Interviewer: The target is the BIG2 domain of the major capsid protein from Bacillus phage B103.

Target sequence: AVTQVIVSPAIASVKQGKSQAFTAYVRATDDKEHEVVWSVDGGSTGTSISSDGVLTVAANETNQLTVKATVDIGTADEP

Starting minibinder: SPARWNLVFAVSPLKLRNPAFRRAFNYLGERTPRMQEGDYTLEDVLEFLEEAARVYREAGLEILAEDAEVAAEEIREIIEEEEAAAQ

In silico complex, binder last:
């Protein structure tokens, strides 16, 4: 089971119109591969995060953003 | 026309189950400088990142504190570059 997920960088400043890569480090008690699903909260149209963890900030983005790395989506063992 | 810098928090939802992290994260979220609410300078961003590093370190979140410190240094370097270019 997944016991820890570390997202790096945990906080960043990203210039409007630019991109920032994020990495998730997954610790688990098994030796299986664990898929990471990336999402971003707070973004306006044009702000998005790729399936590889690359955030692109819209040129007109004015909000603070929260990037989330979710592992083992939908498992009964996680709330 | 200088573009502005957005603060970005990165989190695993699993870590929100940790009370120390959740308290620090919520505290910082309420204190994040906002572009819509008046002046928004690189110095405001720097001061926030320095506060985030202190808050995370006080909560025992060493890796997160280090990430905040790196982000603060990057902003500090940008400020220095802009000051030099203005001469």
């Amino acid at each position: 089971a997944v016991t820890q997920v570390i997202v790096s960088p945990a906080i960043a400043s990203v210039k409007q119109g630019k991109s920032q890569a994020f990495t998730a480090y997954v610790r688990a008690t098994d030796d299986k591969e664990h898929e990471v699903v990336w999402s971003v909260d707070g973004g306006s149209t044009g702000t998005s995060i790729s399936s590889d963890g690359v955030l692109t900030v819209a040129a007109n983005e004015t909000n603070q953003l929260t990037v989330k790395a979710t592992v083992d989506i939908g498992t009964a063992d996680e709330p | 026309s200088p573009a502005r810098w957005n603060l970005v928090f990165a989190v695993s939802p699993l870590k929100l189950r940790n009370p120390a992290f959740r308290r620090a994260f919520n505290y910082l979220g309420e204190r994040t400088p906002r572009m819509q609410e008046g002046d928004y300078t690189l110095e405001d961003v720097l001061e926030f990142l320095e506060e985030a590093a202190r808050v995370y370190r006080e909560a025992g979140l060493e890796i997160l504190a280090e990430d905040a410190e790196v982000a603060a240094e990057e902003i500090r370097e940008i400020i220095e570059e802009e000051e030099a270019a203005a001469q």

Designer: All structures and binding effects here are computed predictions, untested by experiment.

Interviewer: What does L64P do? The binder's Leu64, in helix 4, touches target Ala10.

Designer: It is computed to be favorable, and this mutant becomes the current lead. Pro64 touches the same alanine, so the contacts don't explain the gain.

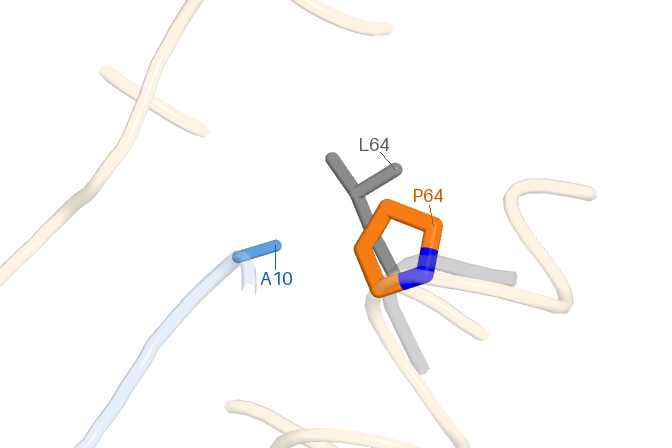
L64P beside target Ala10, with the old side chain gray, the new one orange and target residues blue. Each close-up shows one of several predicted models, with close polar atoms joined by dashes; a bond that most other predictions lack is treated as absent in the text.

Interviewer: In the binder's strand, Phe9 rests against target Ile11 and makes backbone hydrogen bonds with Leu65 and Val67. What about F9L?

Designer: Predicted affinity is probably lower, so the current lead stands. Leucine keeps those contacts, though its smaller side chain may cover the target less fully.

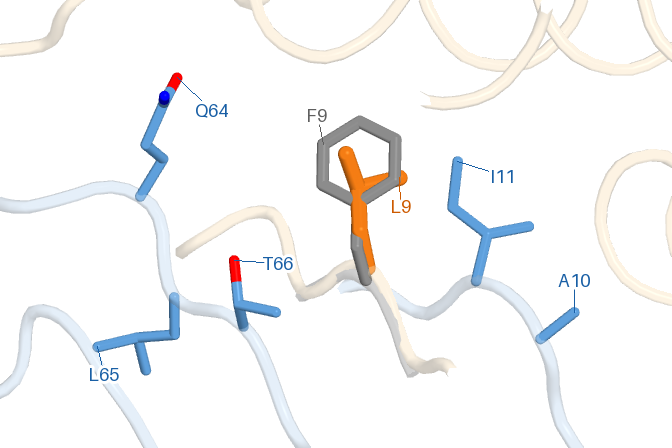
F9L with target Ala10, Ile11, Gln64, Leu65 and Thr66.

Interviewer: And L7I, where the same strand pairs with the backbone of target Leu65?

Designer: Predicted affinity is about the same, and the change is set aside. Ile7 adds a contact with target Ile11 and preserves the pairing, which may matter more.

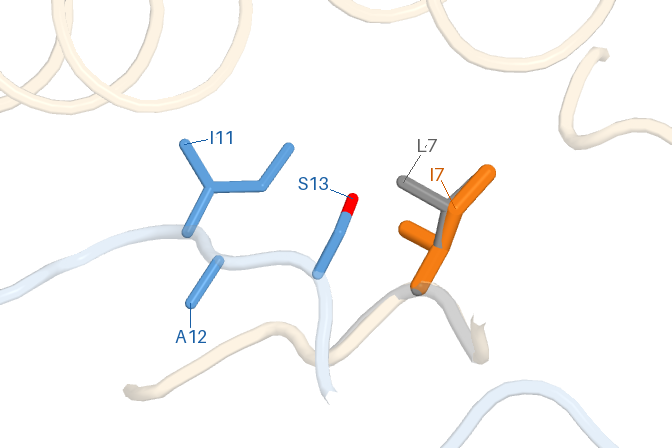
L7I with target Ile11, Ala12 and Ser13.

Interviewer: Binder Arg4, in the loop before the strand, hydrogen-bonds to target Gln16 through its backbone. How does R4P fare?

Designer: It is computed to be strongly unfavorable. Pro4 keeps the bond between backbones but loses the other bond to Gln16, and binder Leu14, Met35 and Gln36 lose contacts. Proline's rigid ring may distort the approach to the strand.

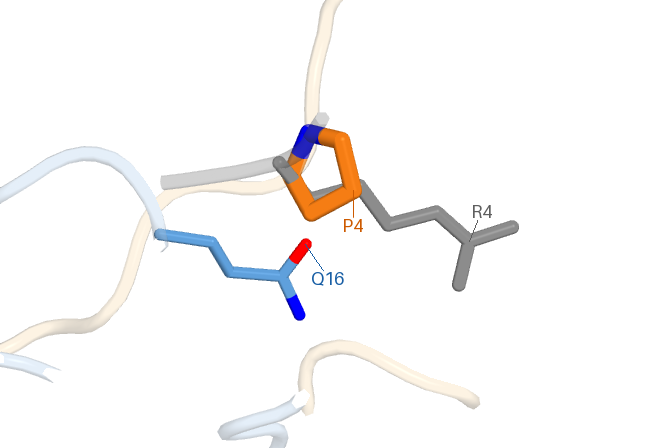
R4P beside target Gln16.

Interviewer: Just past the strand, binder Ser12 touches target Val5. What happens with S12V?

Designer: Predicted affinity is much lower, so serine stays. Valine touches both Val5 and Val7 of the target, but binder Leu14 loses target Gln4. This junction may need a small or polar residue more than extra hydrophobic contact.

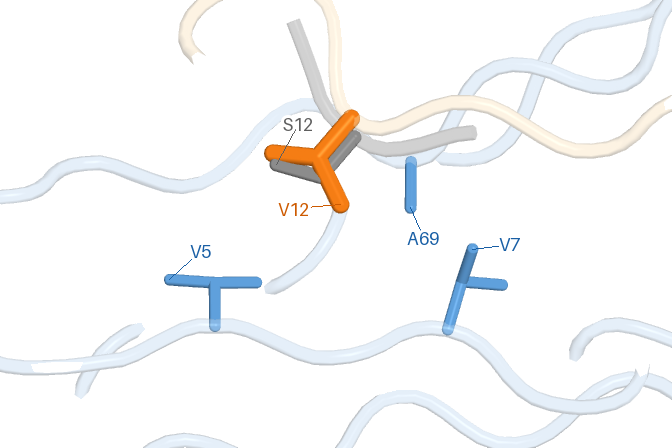
S12V with target Val5, Val7 and Ala69.

Interviewer: What about V45S in binder helix 3, where valine only grazes target Ser13?

Designer: That is computed to be unfavorable. Ser45 gains a hydrogen bond to Ser13, but serine is a poor helix former and may weaken the binder's own hydrophobic packing.

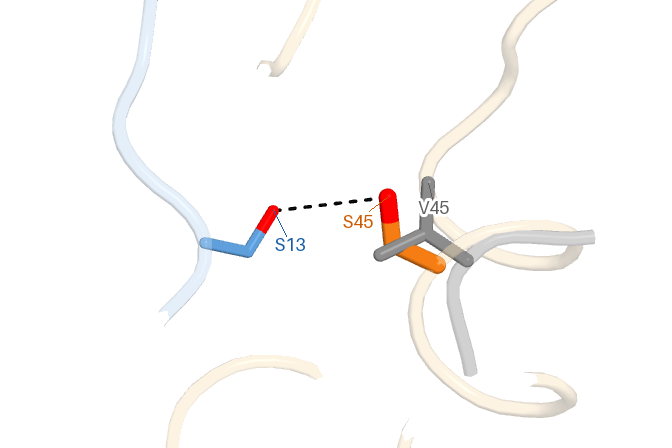
V45S beside target Ser13.

Interviewer: Trp5 in the binder's strand lies along target Ser13, Val14 and Lys15. Does W5R matter?

Designer: Predicted affinity hardly moves, so the current lead stays. Arginine hydrogen-bonds to Ser13 and still touches Lys15, perhaps making up for the lost ring.

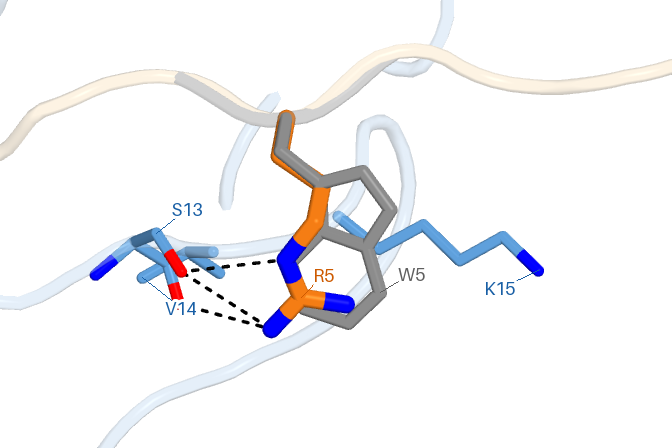
W5R with target Ser13, Val14 and Lys15.

Interviewer: Suppose W5Y, L7I, F9L and K15Q come together. The strand residues start with the contacts we've described, while the binder's Lys15, in helix 1, has no steady partner.

Designer: Predicted affinity is higher, and all four enter the current lead. Tyr5 keeps tryptophan's contacts, Ile7 and Leu9 both reach target Gln64, and Gln15 rests against target Val5 and hydrogen-bonds to its backbone. That added reach may help, but no single change can take the credit. Neither L7I nor F9L helps alone.

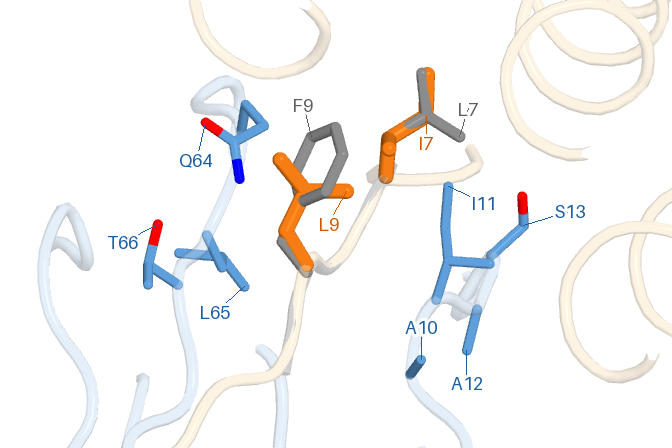
F9L and L7I with target Ala10 through Ser13 and Gln64 through Thr66.

Interviewer: Binder Pro33, in helix 2, has no consistent target contact. What does P33R give?

Designer: The change is computed to be favorable and is carried forward. Arg33 hydrogen-bonds to target Gln64. Its long polar side chain plausibly suits that amide, and removing proline may also help the helix.

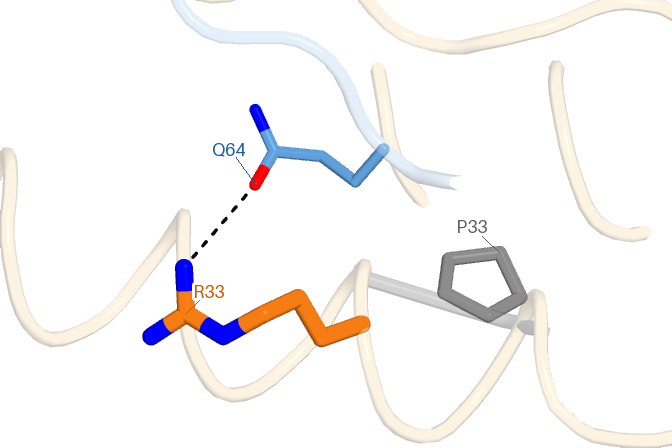
P33R beside target Gln64, with the old binder laid onto the new pose.

Interviewer: In that helix, Gly29 only brushes target Gln64. And G29K?

Designer: It is computed to be neutral and isn't kept. Lysine merely skims target Gln64 and Thr66, probably too lightly to matter.

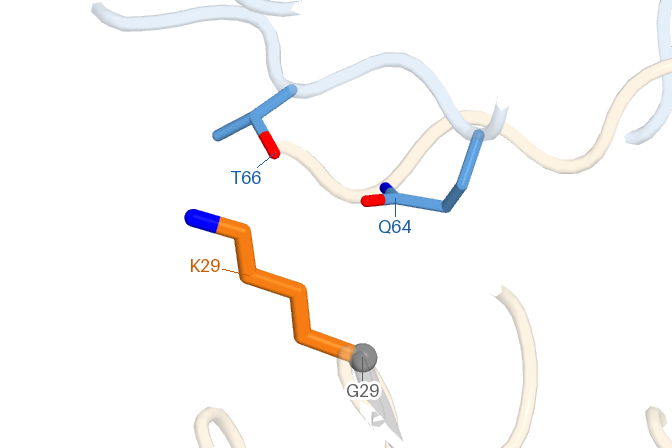
G29K with target Gln64 and Thr66.

Interviewer: Leu14 in binder helix 1 now touches target Thr3 and Gln4. What follows from L14E?

Designer: Predicted affinity is similar, so leucine stays. Glutamate touches target Val5 instead, and binder Ser12 trades its hydrogen bond to the backbone of target Ala69 for one to Val5. These exchanges may cancel out.

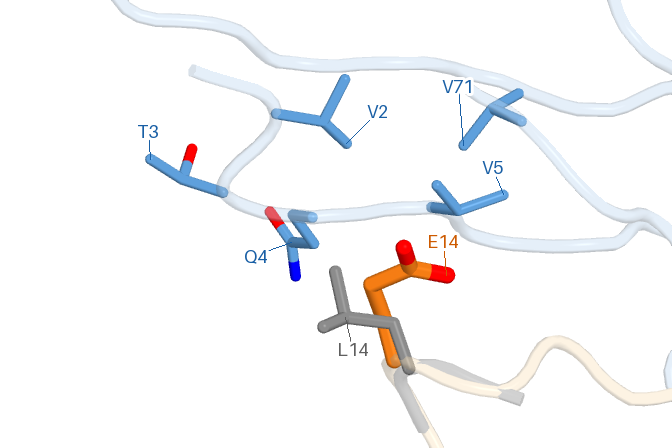
L14E with target Val2, Thr3, Gln4, Val5 and Val71.

Interviewer: Another mutant combines R4N, Y5Q, R17K and I75N. Beforehand, Arg4 pairs with target Gln16, Tyr5 touches target Lys15, Arg17 in helix 1 bonds to the backbone of target Asp77, and Ile75 in helix 4 meets target Ser13.

Designer: Together they leave predicted affinity essentially unchanged, and none is kept. Asn4 retains the pairing, and Gln5 hydrogen-bonds to target Ser13 and the Lys15 backbone. Lys17 loses its partner, and Asn75 makes only slight contact. Gains may offset losses, but the effects can't be separated.

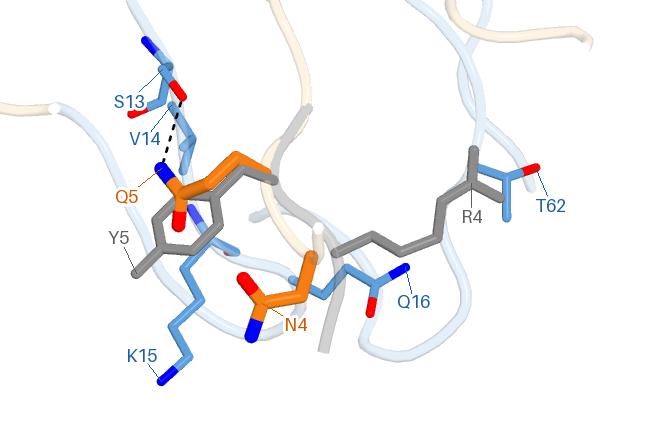
Y5Q and R4N with target Ser13 through Gln16 and Thr62.

Interviewer: What about R4F alone, at that loop residue paired with target Gln16?

Designer: It is computed to make little difference, so arginine remains. Phenylalanine holds the same backbone bond, suggesting that the positive charge is dispensable.

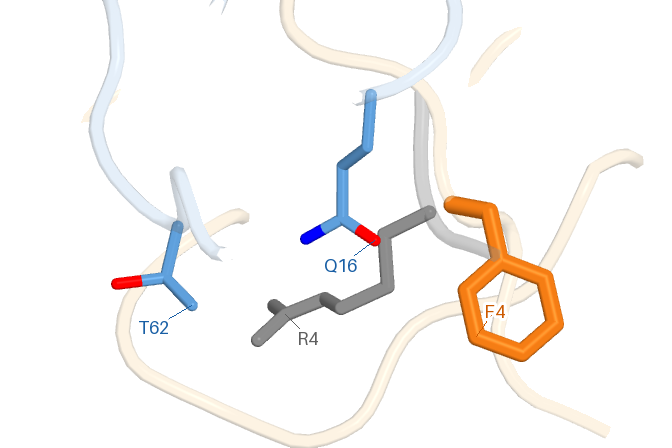
R4F with target Gln16 and Thr62.

Interviewer: Val11 in the binder's strand pairs with target Val67 and Ala69. How does V11S compare?

Designer: Predicted affinity is level with the current lead, which stands. Serine keeps the pairing, presumably because those bonds use only the backbone.

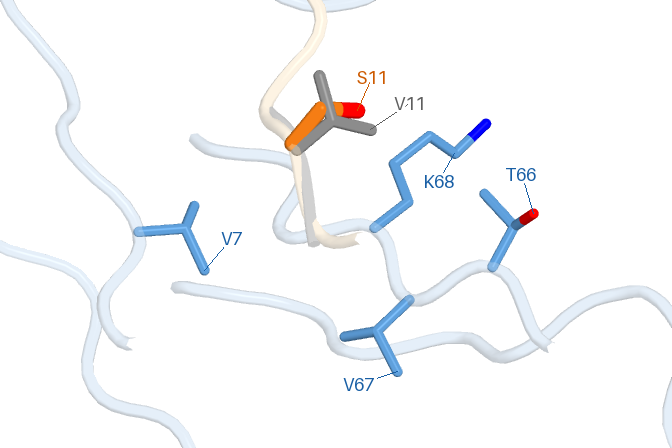
V11S with target Val7, Thr66, Val67 and Lys68.

Interviewer: Phe48 in binder helix 3 leans on target Ile11. And F48Y?

Designer: That is computed to be neutral and isn't adopted. Tyrosine meets the same isoleucine, and its hydroxyl seems to add little.

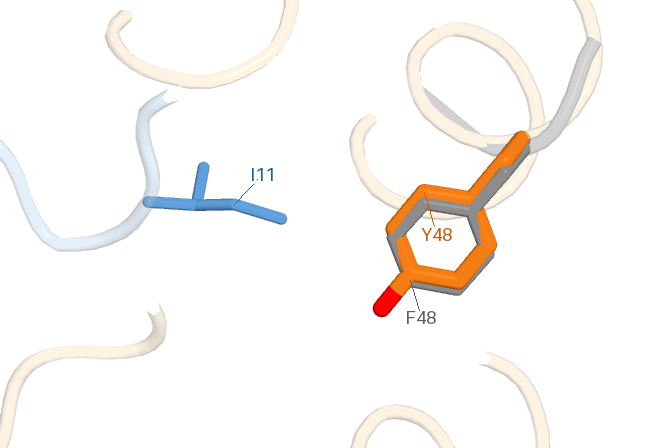
F48Y beside target Ile11.

Interviewer: What does R4P do in the current lead, where Arg4 still pairs with target Gln16?

Designer: Predicted affinity is lower, so arginine stays. Pro4 keeps the backbone bond and rests against Gln16, so the contacts don't explain the drop. With phenylalanine tolerated, and asparagine in combination, proline's restricted backbone is the likelier cause.

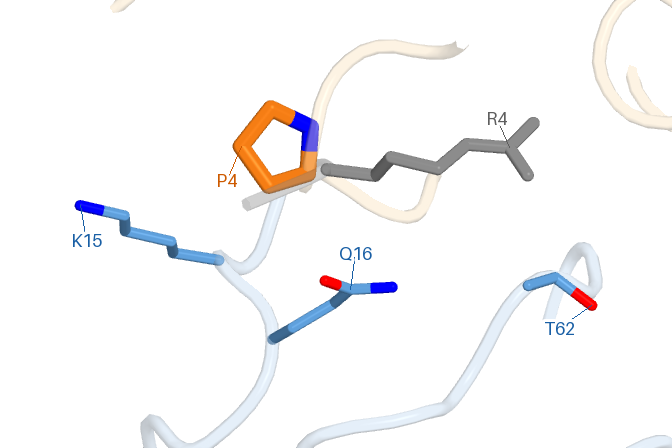
R4P with target Lys15, Gln16 and Thr62.

Interviewer: Which design comes out best overall?

Designer: The one carrying W5Y, L7I, F9L, K15Q, P33R and L64P. Its predicted affinity is much higher than the starting design's, and its interface is modeled with confidence.

Final sequence: SPARYNIVLAVSPLQLRNPAFRRAFNYLGERTRRMQEGDYTLEDVLEFLEEAARVYREAGLEIPAEDAEVAAEEIREIIEEEEAAAQ

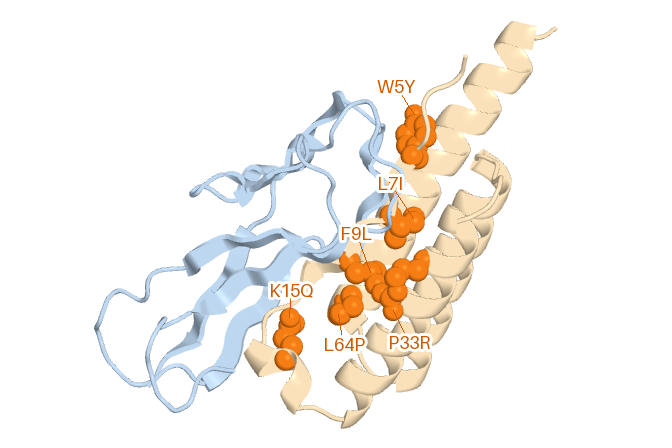
The whole final complex, with the target pale blue, the binder pale orange and side chains that differ from the start as orange spheres.

Interviewer: So what does this target want from a binder?

Designer: The predictions favor a strand, binder residues 5 to 11, whose backbone pairs with target Ala10, Ala12 and Val14 on one side and Leu65, Val67 and Ala69 on the other. Compact hydrophobic side chains at binder Val8 and Ala10 meet target Phe22 and Val67, while polar Asn6 bonds to the backbone of target Glu61 and Asn63. No mutant varies those three, so their role rests on the modeled contacts.

Around the strand, the favored design covers target Ile11 with hydrophobic residues at binder positions 7, 9, 48 and 49. Long polar side chains at 33 and 36 hydrogen-bond along target Thr62 to Gln64. Binder Pro64 and Asp67 sit against target Ala10, and binder Gln15 reaches target Val5.

Binder positions 5, 11, 14 and 29 tolerate the polar replacements tried. The predictions argue against proline at 4, valine in place of the small polar serine at 12, and serine in place of the hydrophobic valine at 45, even though each adds a local contact with the target.